# Side-chain swaps in a minibinder against RNA polymerase subunit sigma

Target, RNA polymerase subunit sigma: MGPIFNRYKKKKQIEKSKNLLSELIQEEYEKMFRVTMNYVHNKEEALDVMQDSFHKALAAIEQGKEIERFSAWFYRILIRTAIDAWRKQKRNQSETLEEETIQLAHTMDDSLTDLHGIIEGIDSPEKEILILHFFEGFRLKEIAEILDLNENTVKTKMYRTLNQLRKILQ

Starting binder: MDDWEKYADDPNTPPMKEFRRAINRFFDLLDEDPEGARAAAREVARIFEEYKNGPLGLPFIVPYLLFAEQARRRLAARR

Backbone model:
């Protein structure tokens, strides 16, 4: 194909990918926020991570990247950006609970109160696997694509981590 | 032992979908309808209590812990 025709096809692919990004943001904004909040500790940080992720996605699209699994590709960007933001922060302990948090805790099972830090103690990529799978409902194949891992590796890590959690909770 | 591993692969069983819907209702209602959010939190706890001691209990523990941690963060952030 000639150079002019190839530029036309590339421009159409970029516009298609921009439309897919817009649709994903419209449909899944709250899910993106929830996923990001698992890594950062306040709304302002989560919005910054999401904004950075949208910028990175748009830049890659404008360079003409072909994207086969658009949702998984974007969540890979989001998760990597969130992890990088989390690693730049250091947190010692949970903040002192406010009255609203204390009232909510009475609704939840108090026998699990000491377990609130356990998820934070799980290393990457096991933490991402658990969040994406059980909290967000992603399938193991999708998680493998998001994290750039073999599906069997994802499954093995998930089972090992679940078994470790079972022993802790006994 | 193999039974929980079979069920851990599918995050979208009807009880897990119901559990996540209750979690999502909590966060959707938290700022606008705190009483509705409390009701959603009680439903999350009810479903967790129903399943926590069964062969499928381990898959519910992860989202329950994540729910609790994210709820704490969201409430602290409202200061």
């Amino acid at each position: 194909m000639g150079p002019i025709f190839n530029r036309y096809k590339k421009k159409k692919q970029i516009e298609k990918s921009k439309n897919l990004l817009s649709e994903l943001i419209q449909e899944e904004y709250e899910k993106m926020f929830r996923v990001t909040m698992n890594y950062v500790h306040n709304k302002e940080e989560a919005l910054d991570v999401m904004q950075d992720s949208f910028h990175k996605a748009l830049a890659a699209i404008e360079q003409g990247k072909e994207i086969e699994r658009f949702s998984a590709w974007f969540y890979r960007i989001l998760i990597r950006t969130a992890i990088d933001a989390w690693r730049k922060q250091k947190r010692n302990q949970s903040e002192t609970l406010e009255e609203e948090t204390i009232q909510l805790a009475h609704t939840m099972d108090d026998s699990l109160t000491d377990l609130h830090g356990i998820i934070e103690g799980i290393d990457s990529p096991e933490k991402e696997i658990l969040i994406l799978h059980f909290f967000e409902g992603f399938r193991l194949k999708e998680i493998a694509e998001i994290l750039d891992l073999n599906e069997n590796t994802v499954k093995t890590k998930m089972y090992r981590t679940l078994n470790q959690l079972r022993k802790i909770l006994q | 032992m193999d039974d929980w591993e079979k069920y851990a692969d599918d995050p979208n069983t009807p009880p897990m979908k119901e559990f996540r819907r209750a979690i999502n209702r909590f966060f959707d209602l938290l700022d606008e309808d705190p009483e509705g959010a409390r009701a959603a939190a009680r439903e999350v706890a009810r479903i967790f209590e129903e399943y926590k001691n069964g062969p499928l209990g381990l898959p519910f523990i992860v989202p329950y812990l994540l729910f609790a941690e994210q709820a704490r963060r969201r409430l602290a952030a409202r200061r």

Every structure and binding outcome here came from computation rather than experiment.

## Design 1: aspartate in place of Leu58, histidine in place of Glu69

The predicted change in binding for these swaps was a decrease from the starting binder, which remained the current lead. Leu58 had packed against target Leu162 and Arg166, whereas aspartate only formed a salt bridge with Arg166. His69 removed a negative charge near target Glu120 and touched His116 and Ile119. The lost hydrophobic packing may have outweighed the better charge pairing.

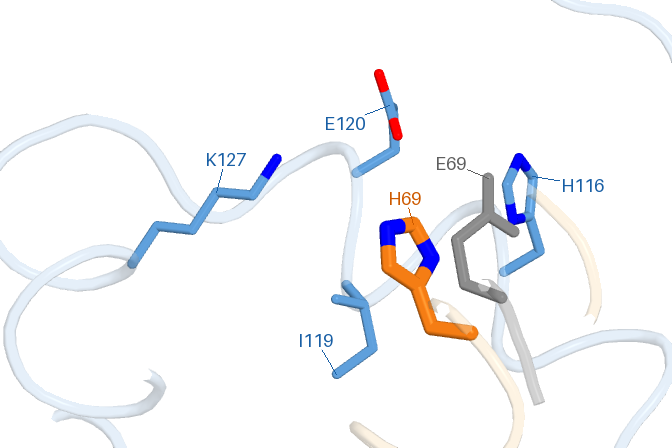
Histidine (orange) in place of binder Glu69 (gray), with target His116, Ile119, Glu120 and Lys127 in blue. The close-ups each come from a single predicted structure, whose polar contacts are dashed; only those that persist from model to model count as bonds in the text.

## Design 2: threonine in place of Ala45, tyrosines in place of Glu49, Ala71 and Arg79

Predicted affinity was compromised. Tyr49 replaced a like-charge pairing with a hydrogen bond to target Asp109, while the other new side chains found no lasting partner. The contacts did not explain the decline.

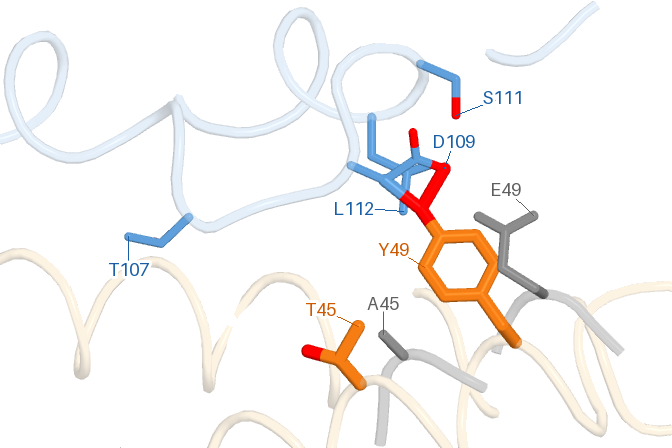
Tyrosine in place of Glu49 and threonine in place of Ala45, with target Thr107, Asp109 and Leu112.

## Design 3: lysine in place of Ile61, isoleucine in place of Pro63

These swaps improved predicted binding and were carried forward in the current lead. Position 61 still rested on target Leu169, and position 63 kept target Phe134 but lost Phe135. Proline lacks the backbone hydrogen needed for regular helical bonding, so its removal may have steadied the binder's fourth helix, though neither swap was tried alone.

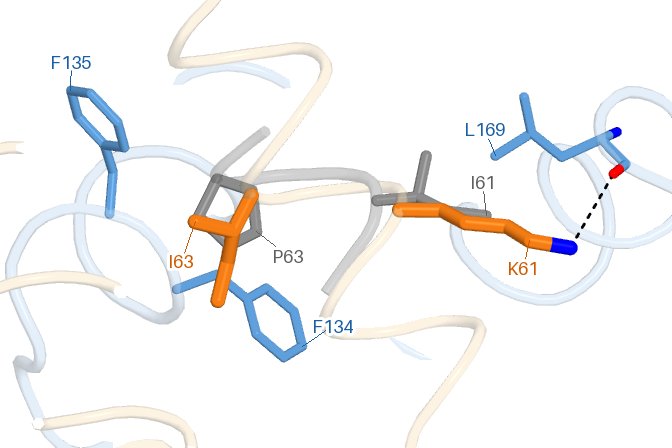
Isoleucine in place of Pro63 and lysine in place of Ile61, with target Phe134, Phe135 and Leu169.

## Design 4: phenylalanine in place of Leu58, histidine in place of Lys61, glutamate in place of Ala71, tyrosine in place of Arg73

Computed binding showed essentially no change, and the current lead stayed. Phe58 extended leucine's packing to target Leu165 and Leu169, His61 kept Leu169, and Glu71 met Met108. Tyr73 lay against target His41 but gave up arginine's salt bridge to Glu120 and its backbone hydrogen bonds. Gains and losses may have cancelled.

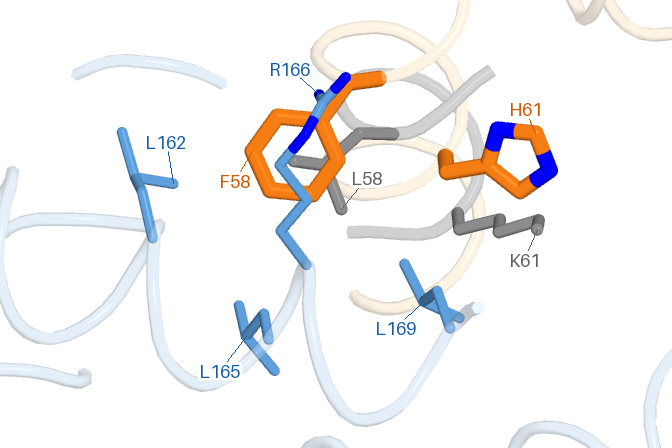
Phenylalanine in place of Leu58 and histidine in place of Lys61, with target Leu162, Leu165, Arg166 and Leu169.

## Design 5: leucine in place of Arg42, histidine in place of Arg73

Modelled affinity was about unaltered, and neither swap was kept. Position 42 only grazed target Thr107 either way. His73 packed against target His41 and hydrogen-bonded to Glu120, perhaps making up for arginine's lost interactions.

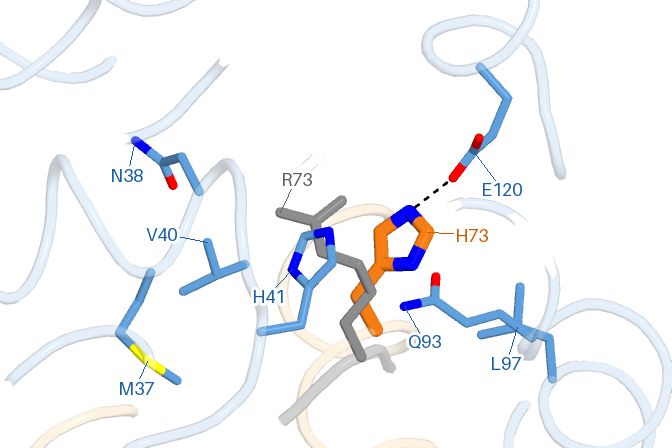
Histidine in place of Arg73, with target Met37, Asn38, His41 and Glu120.

## Design 6: lysine in place of Arg20, isoleucine in place of Asp31, glutamines in place of Arg42 and Glu69

This set greatly weakened predicted binding, and the binder could not be placed reliably on the target. In the current lead, Arg20 and Glu69 hydrogen-bonded to the backbone of target Phe134 and Gly117, respectively, while Asp31 and Arg42 hardly reached the target. Disturbing those bonds was a possible cause.

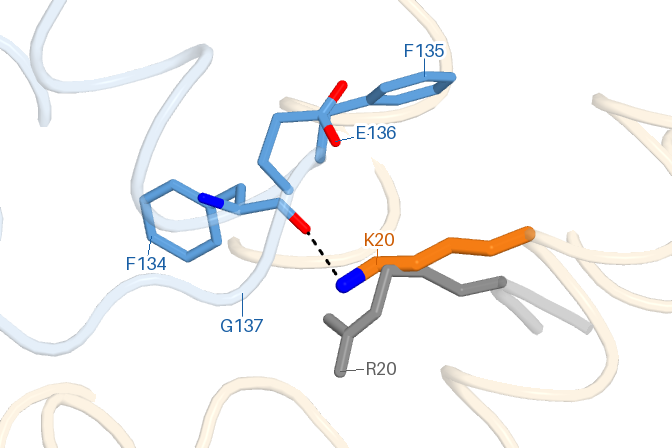
The site of lysine in place of Arg20, with target Phe134, Phe135 and Glu136.

## Design 7: glutamine in place of Arg42, valine in place of Ile63

The expected change in binding was negligible, so the current lead stood. Gln42 settled against target Thr107, and the smaller Val63 kept isoleucine's contact with target Phe134. Its tolerance here suggested that Gln42 alone had not caused the previous drop.

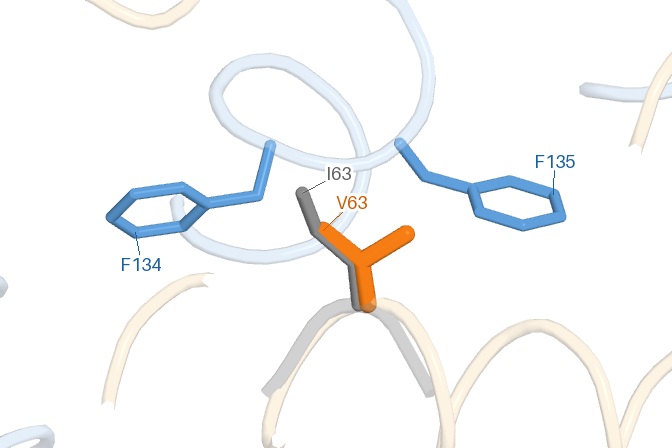
Valine in place of Ile63, with target Phe134 and Phe135.

## Design 8: glutamines in place of Met16 and Arg38, aspartate in place of Ala45, serine in place of Gln70

Predicted affinity stayed about level, and nothing was carried forward. Positions 16, 38 and 45 had at most glancing contacts before and after. The short Ser70 lost glutamine's packing and hydrogen bond with target Met37, which seemed dispensable or was offset as binder Phe67 reached target Phe135.

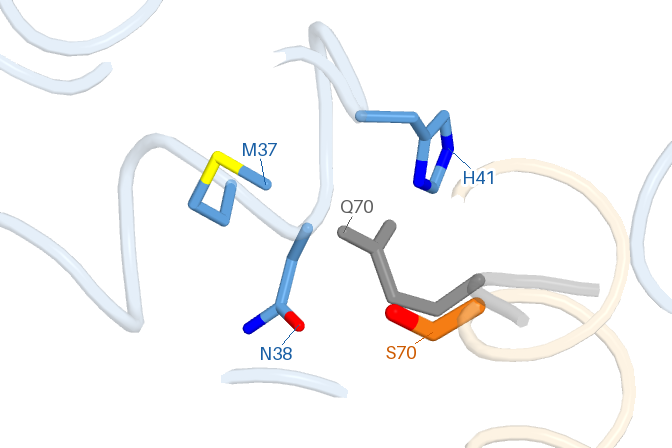
Serine in place of Gln70, with target Met37, Asn38 and His41.

## Design 9: tyrosine in place of Arg20, lysine in place of Phe48

The pair sharply weakened modelled binding and left no trustworthy bound structure. Arg20 had engaged target Phe134 and Phe135, and Phe48 had covered target Leu112. Either losing arginine's hydrogen bond or setting a charge against that leucine could have been responsible.

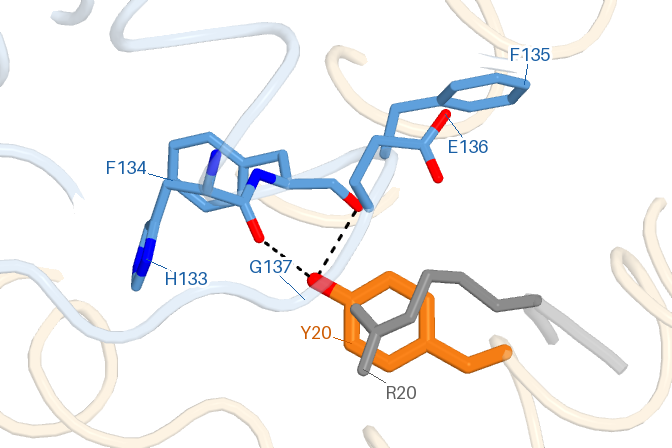
The site of tyrosine in place of Arg20, with target His133 through Gly137.

## Design 10: tyrosine in place of Asn12, tryptophan in place of Leu58, isoleucine in place of Leu65, valine in place of Ala76

Computed binding showed a large decrease. Tyr12 kept the hydrogen bond to target Gly137, Trp58 added Leu169, Ile65 traded Leu112 for Leu115, and Val76 met Glu95. Elsewhere, binder Glu5 and Arg20 lost hydrogen bonds to target Tyr159 and Phe134. The bulkier or differently branched side chains may have shifted the fit.

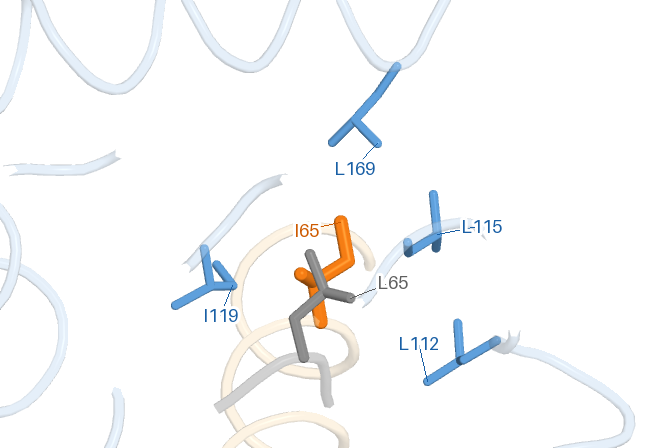
Isoleucine in place of Leu65, with target Leu112, Leu115, Ile119 and Leu169.

## Design 11: leucine in place of Ala68, arginine in place of Ala76

Expected affinity was effectively unaltered, and the current lead remained. Leu68 packed against target Met108, which alanine had only brushed, while position 76 stayed on the fringe of the interface. The added packing was apparently too modest to matter.

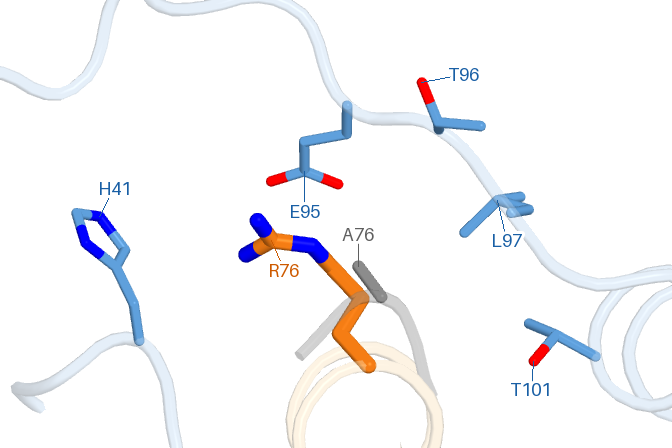
Arginine in place of Ala76, with target Glu95, Leu97 and Thr101.

## Design 12: glycine in place of Glu49, alanine in place of Leu58

These swaps weakened predicted binding. Ala58 no longer reached target Leu162 and Arg166, again suggesting that this position needed hydrophobic bulk. Gly49 removed a like charge near target Asp109, but its flexibility may have loosened the binder's third helix.

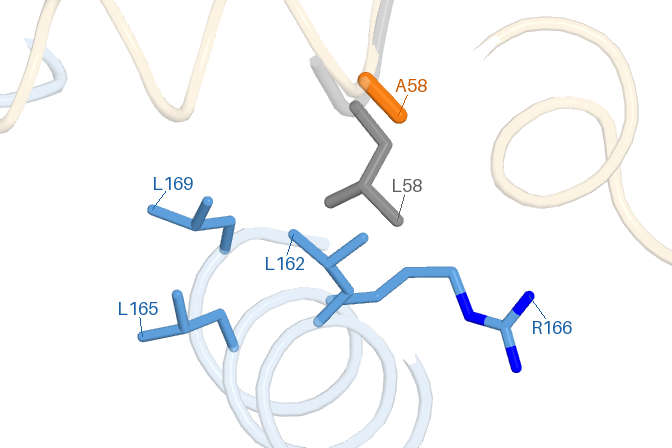
Alanine in place of Leu58, with target Leu162, Leu165, Arg166 and Leu169.

## Design 13: arginine in place of Asn24, tyrosine in place of Phe48

The modelled change in binding was an increase, and this design became the current lead. Tyr48 kept a ring on target Leu112 and also reached Asp109. Arg24 still packed against target Arg34, but exchanged a hydrogen bond for a like-charge pairing, which offered no obvious benefit. New hydrogen bonds from binder Gln70 and Arg73 to target Asn38 and Val40 may have helped.

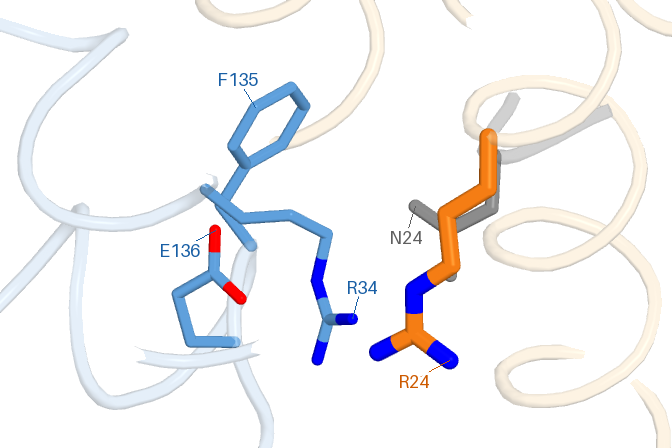
Arginine in place of Asn24, with target Arg34, Phe135 and Glu136.

## Design 14: tyrosine in place of Phe26, methionine in place of Leu66, phenylalanine in place of Ala68, isoleucine in place of Leu75

Predicted affinity improved, and all four swaps entered the current lead. Where alanine had skimmed target Met108, Phe68 nestled among Thr101, Leu104, Ala105, Met108, Thr113 and His116. The flexible Met66 added target Leu130 to leucine's partners, Ile119, Ile131 and Phe135. Tyr26 kept target Leu104, and Ile75 shifted from that residue toward Glu98 and Glu100. Fuller packing along the binder's fourth helix was a plausible reason, though no swap was isolated.

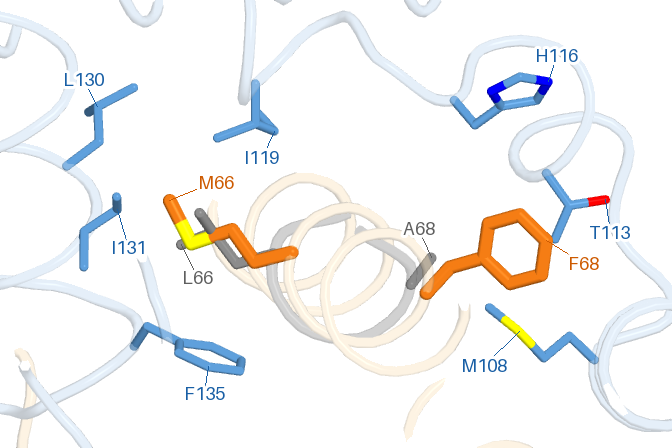
Methionine in place of Leu66 and phenylalanine in place of Ala68, with target Met108, His116, Ile119, Leu130 and Phe135.

## Design 15: glutamate in place of Arg24, lysine in place of Tyr48

The pair greatly weakened computed binding, although Glu24 formed a salt bridge with target Arg34 and Lys48 formed one with target Asp109. Position 48 no longer covered target Leu112. Both designs containing Lys48 fell steeply, suggesting that aromatic packing there mattered more than charge pairing.

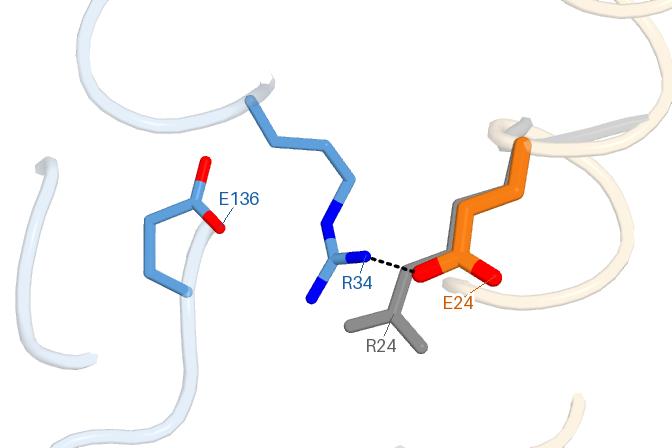
Glutamate in place of Arg24, with target Arg34 and Glu136.

## Design 16: serines in place of Asp9 and Ala45, proline in place of Arg74, leucine in place of Ile75

The predicted change in binding was a steep decrease. Ser9 lost aspartate's salt bridge to target Lys155 and hydrogen bond to Tyr159. Pro74 gave up packing against target Met37 and may have distorted the binder's fourth helix. Leu75 retained only target Glu98 among isoleucine's partners, and position 45 remained peripheral.

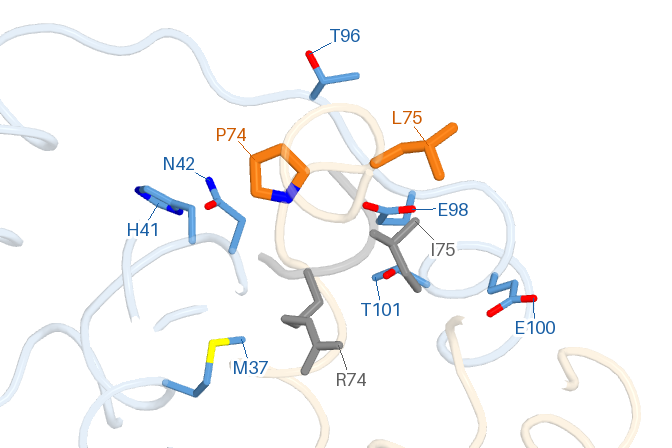
Leucine in place of Ile75 and proline in place of Arg74, with target Met37, Glu98, Glu100 and Thr101.

## Design 17: aspartate in place of Ala8, glycine in place of Asn12, valine in place of Leu30, lysine in place of Arg74

Modelled affinity was severely compromised. Asp8 bonded to target Lys155 and Tyr159, but binder Asp9 lost those same bonds. Gly12 dropped the hydrogen bond to target Gly137, Lys74 only brushed target Met37, and position 30 stayed marginal. The new aspartate seemed to displace an existing anchor while others were weakened.

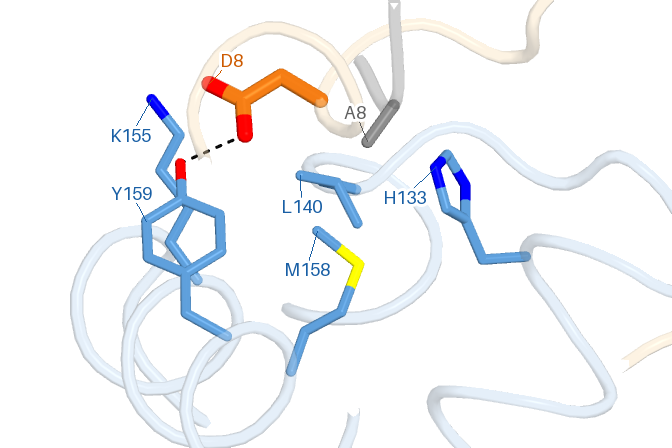
Aspartate in place of Ala8, with the old binder overlaid on the new pose beside target His133, Leu140, Lys155 and Tyr159.

## The final binder and what the predictions favored

Design 14 was the best overall, with far better predicted binding than the start. It carried Lys61 and Ile63 from design 3, Arg24 and Tyr48 from design 13, and its own Tyr26, Met66, Phe68 and Ile75.

Final binder: MDDWEKYADDPNTPPMKEFRRAIRRYFDLLDEDPEGARAAAREVARIYEEYKNGPLGLPFKVIYLMFFEQARRRIAARR

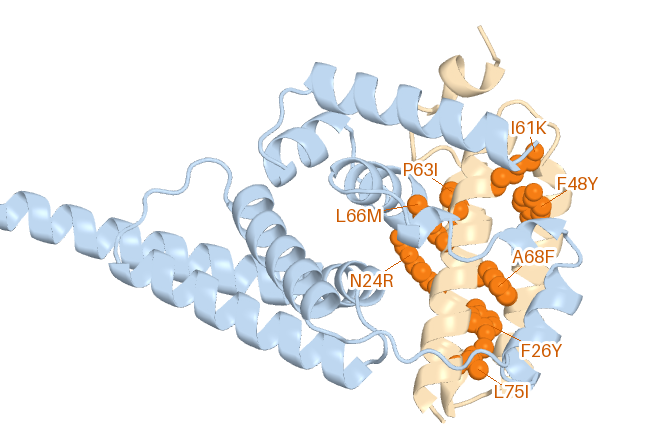
The final complex, with the target pale blue, the binder pale orange and side chains that differ from the start as orange spheres.

The predictions favored a fourth helix rich in sizeable hydrophobic side chains: binder Leu58 against target Leu162, Ile63 against Phe134 and Phe135, Leu65 and Met66 around Ile119, and Phe67 and Phe68 over Leu104 and Met108. They also favored an aromatic ring at binder position 48, covering target Leu112. Around this core, the better designs kept polar anchors from binder Asp9 to target Lys155 and Tyr159, from Asn12 to Gly137, and from Arg20 to Phe134. Binder positions 42, 70 and 73 appeared more forgiving.

Because swaps always came in groups, the warnings remained inferences. The predictions disfavored lysine at binder position 48, a small or acidic residue at 58 (and possibly tryptophan), proline within the fourth helix, replacement of Arg20, and salt bridges gained at the cost of hydrophobic packing or an existing anchor.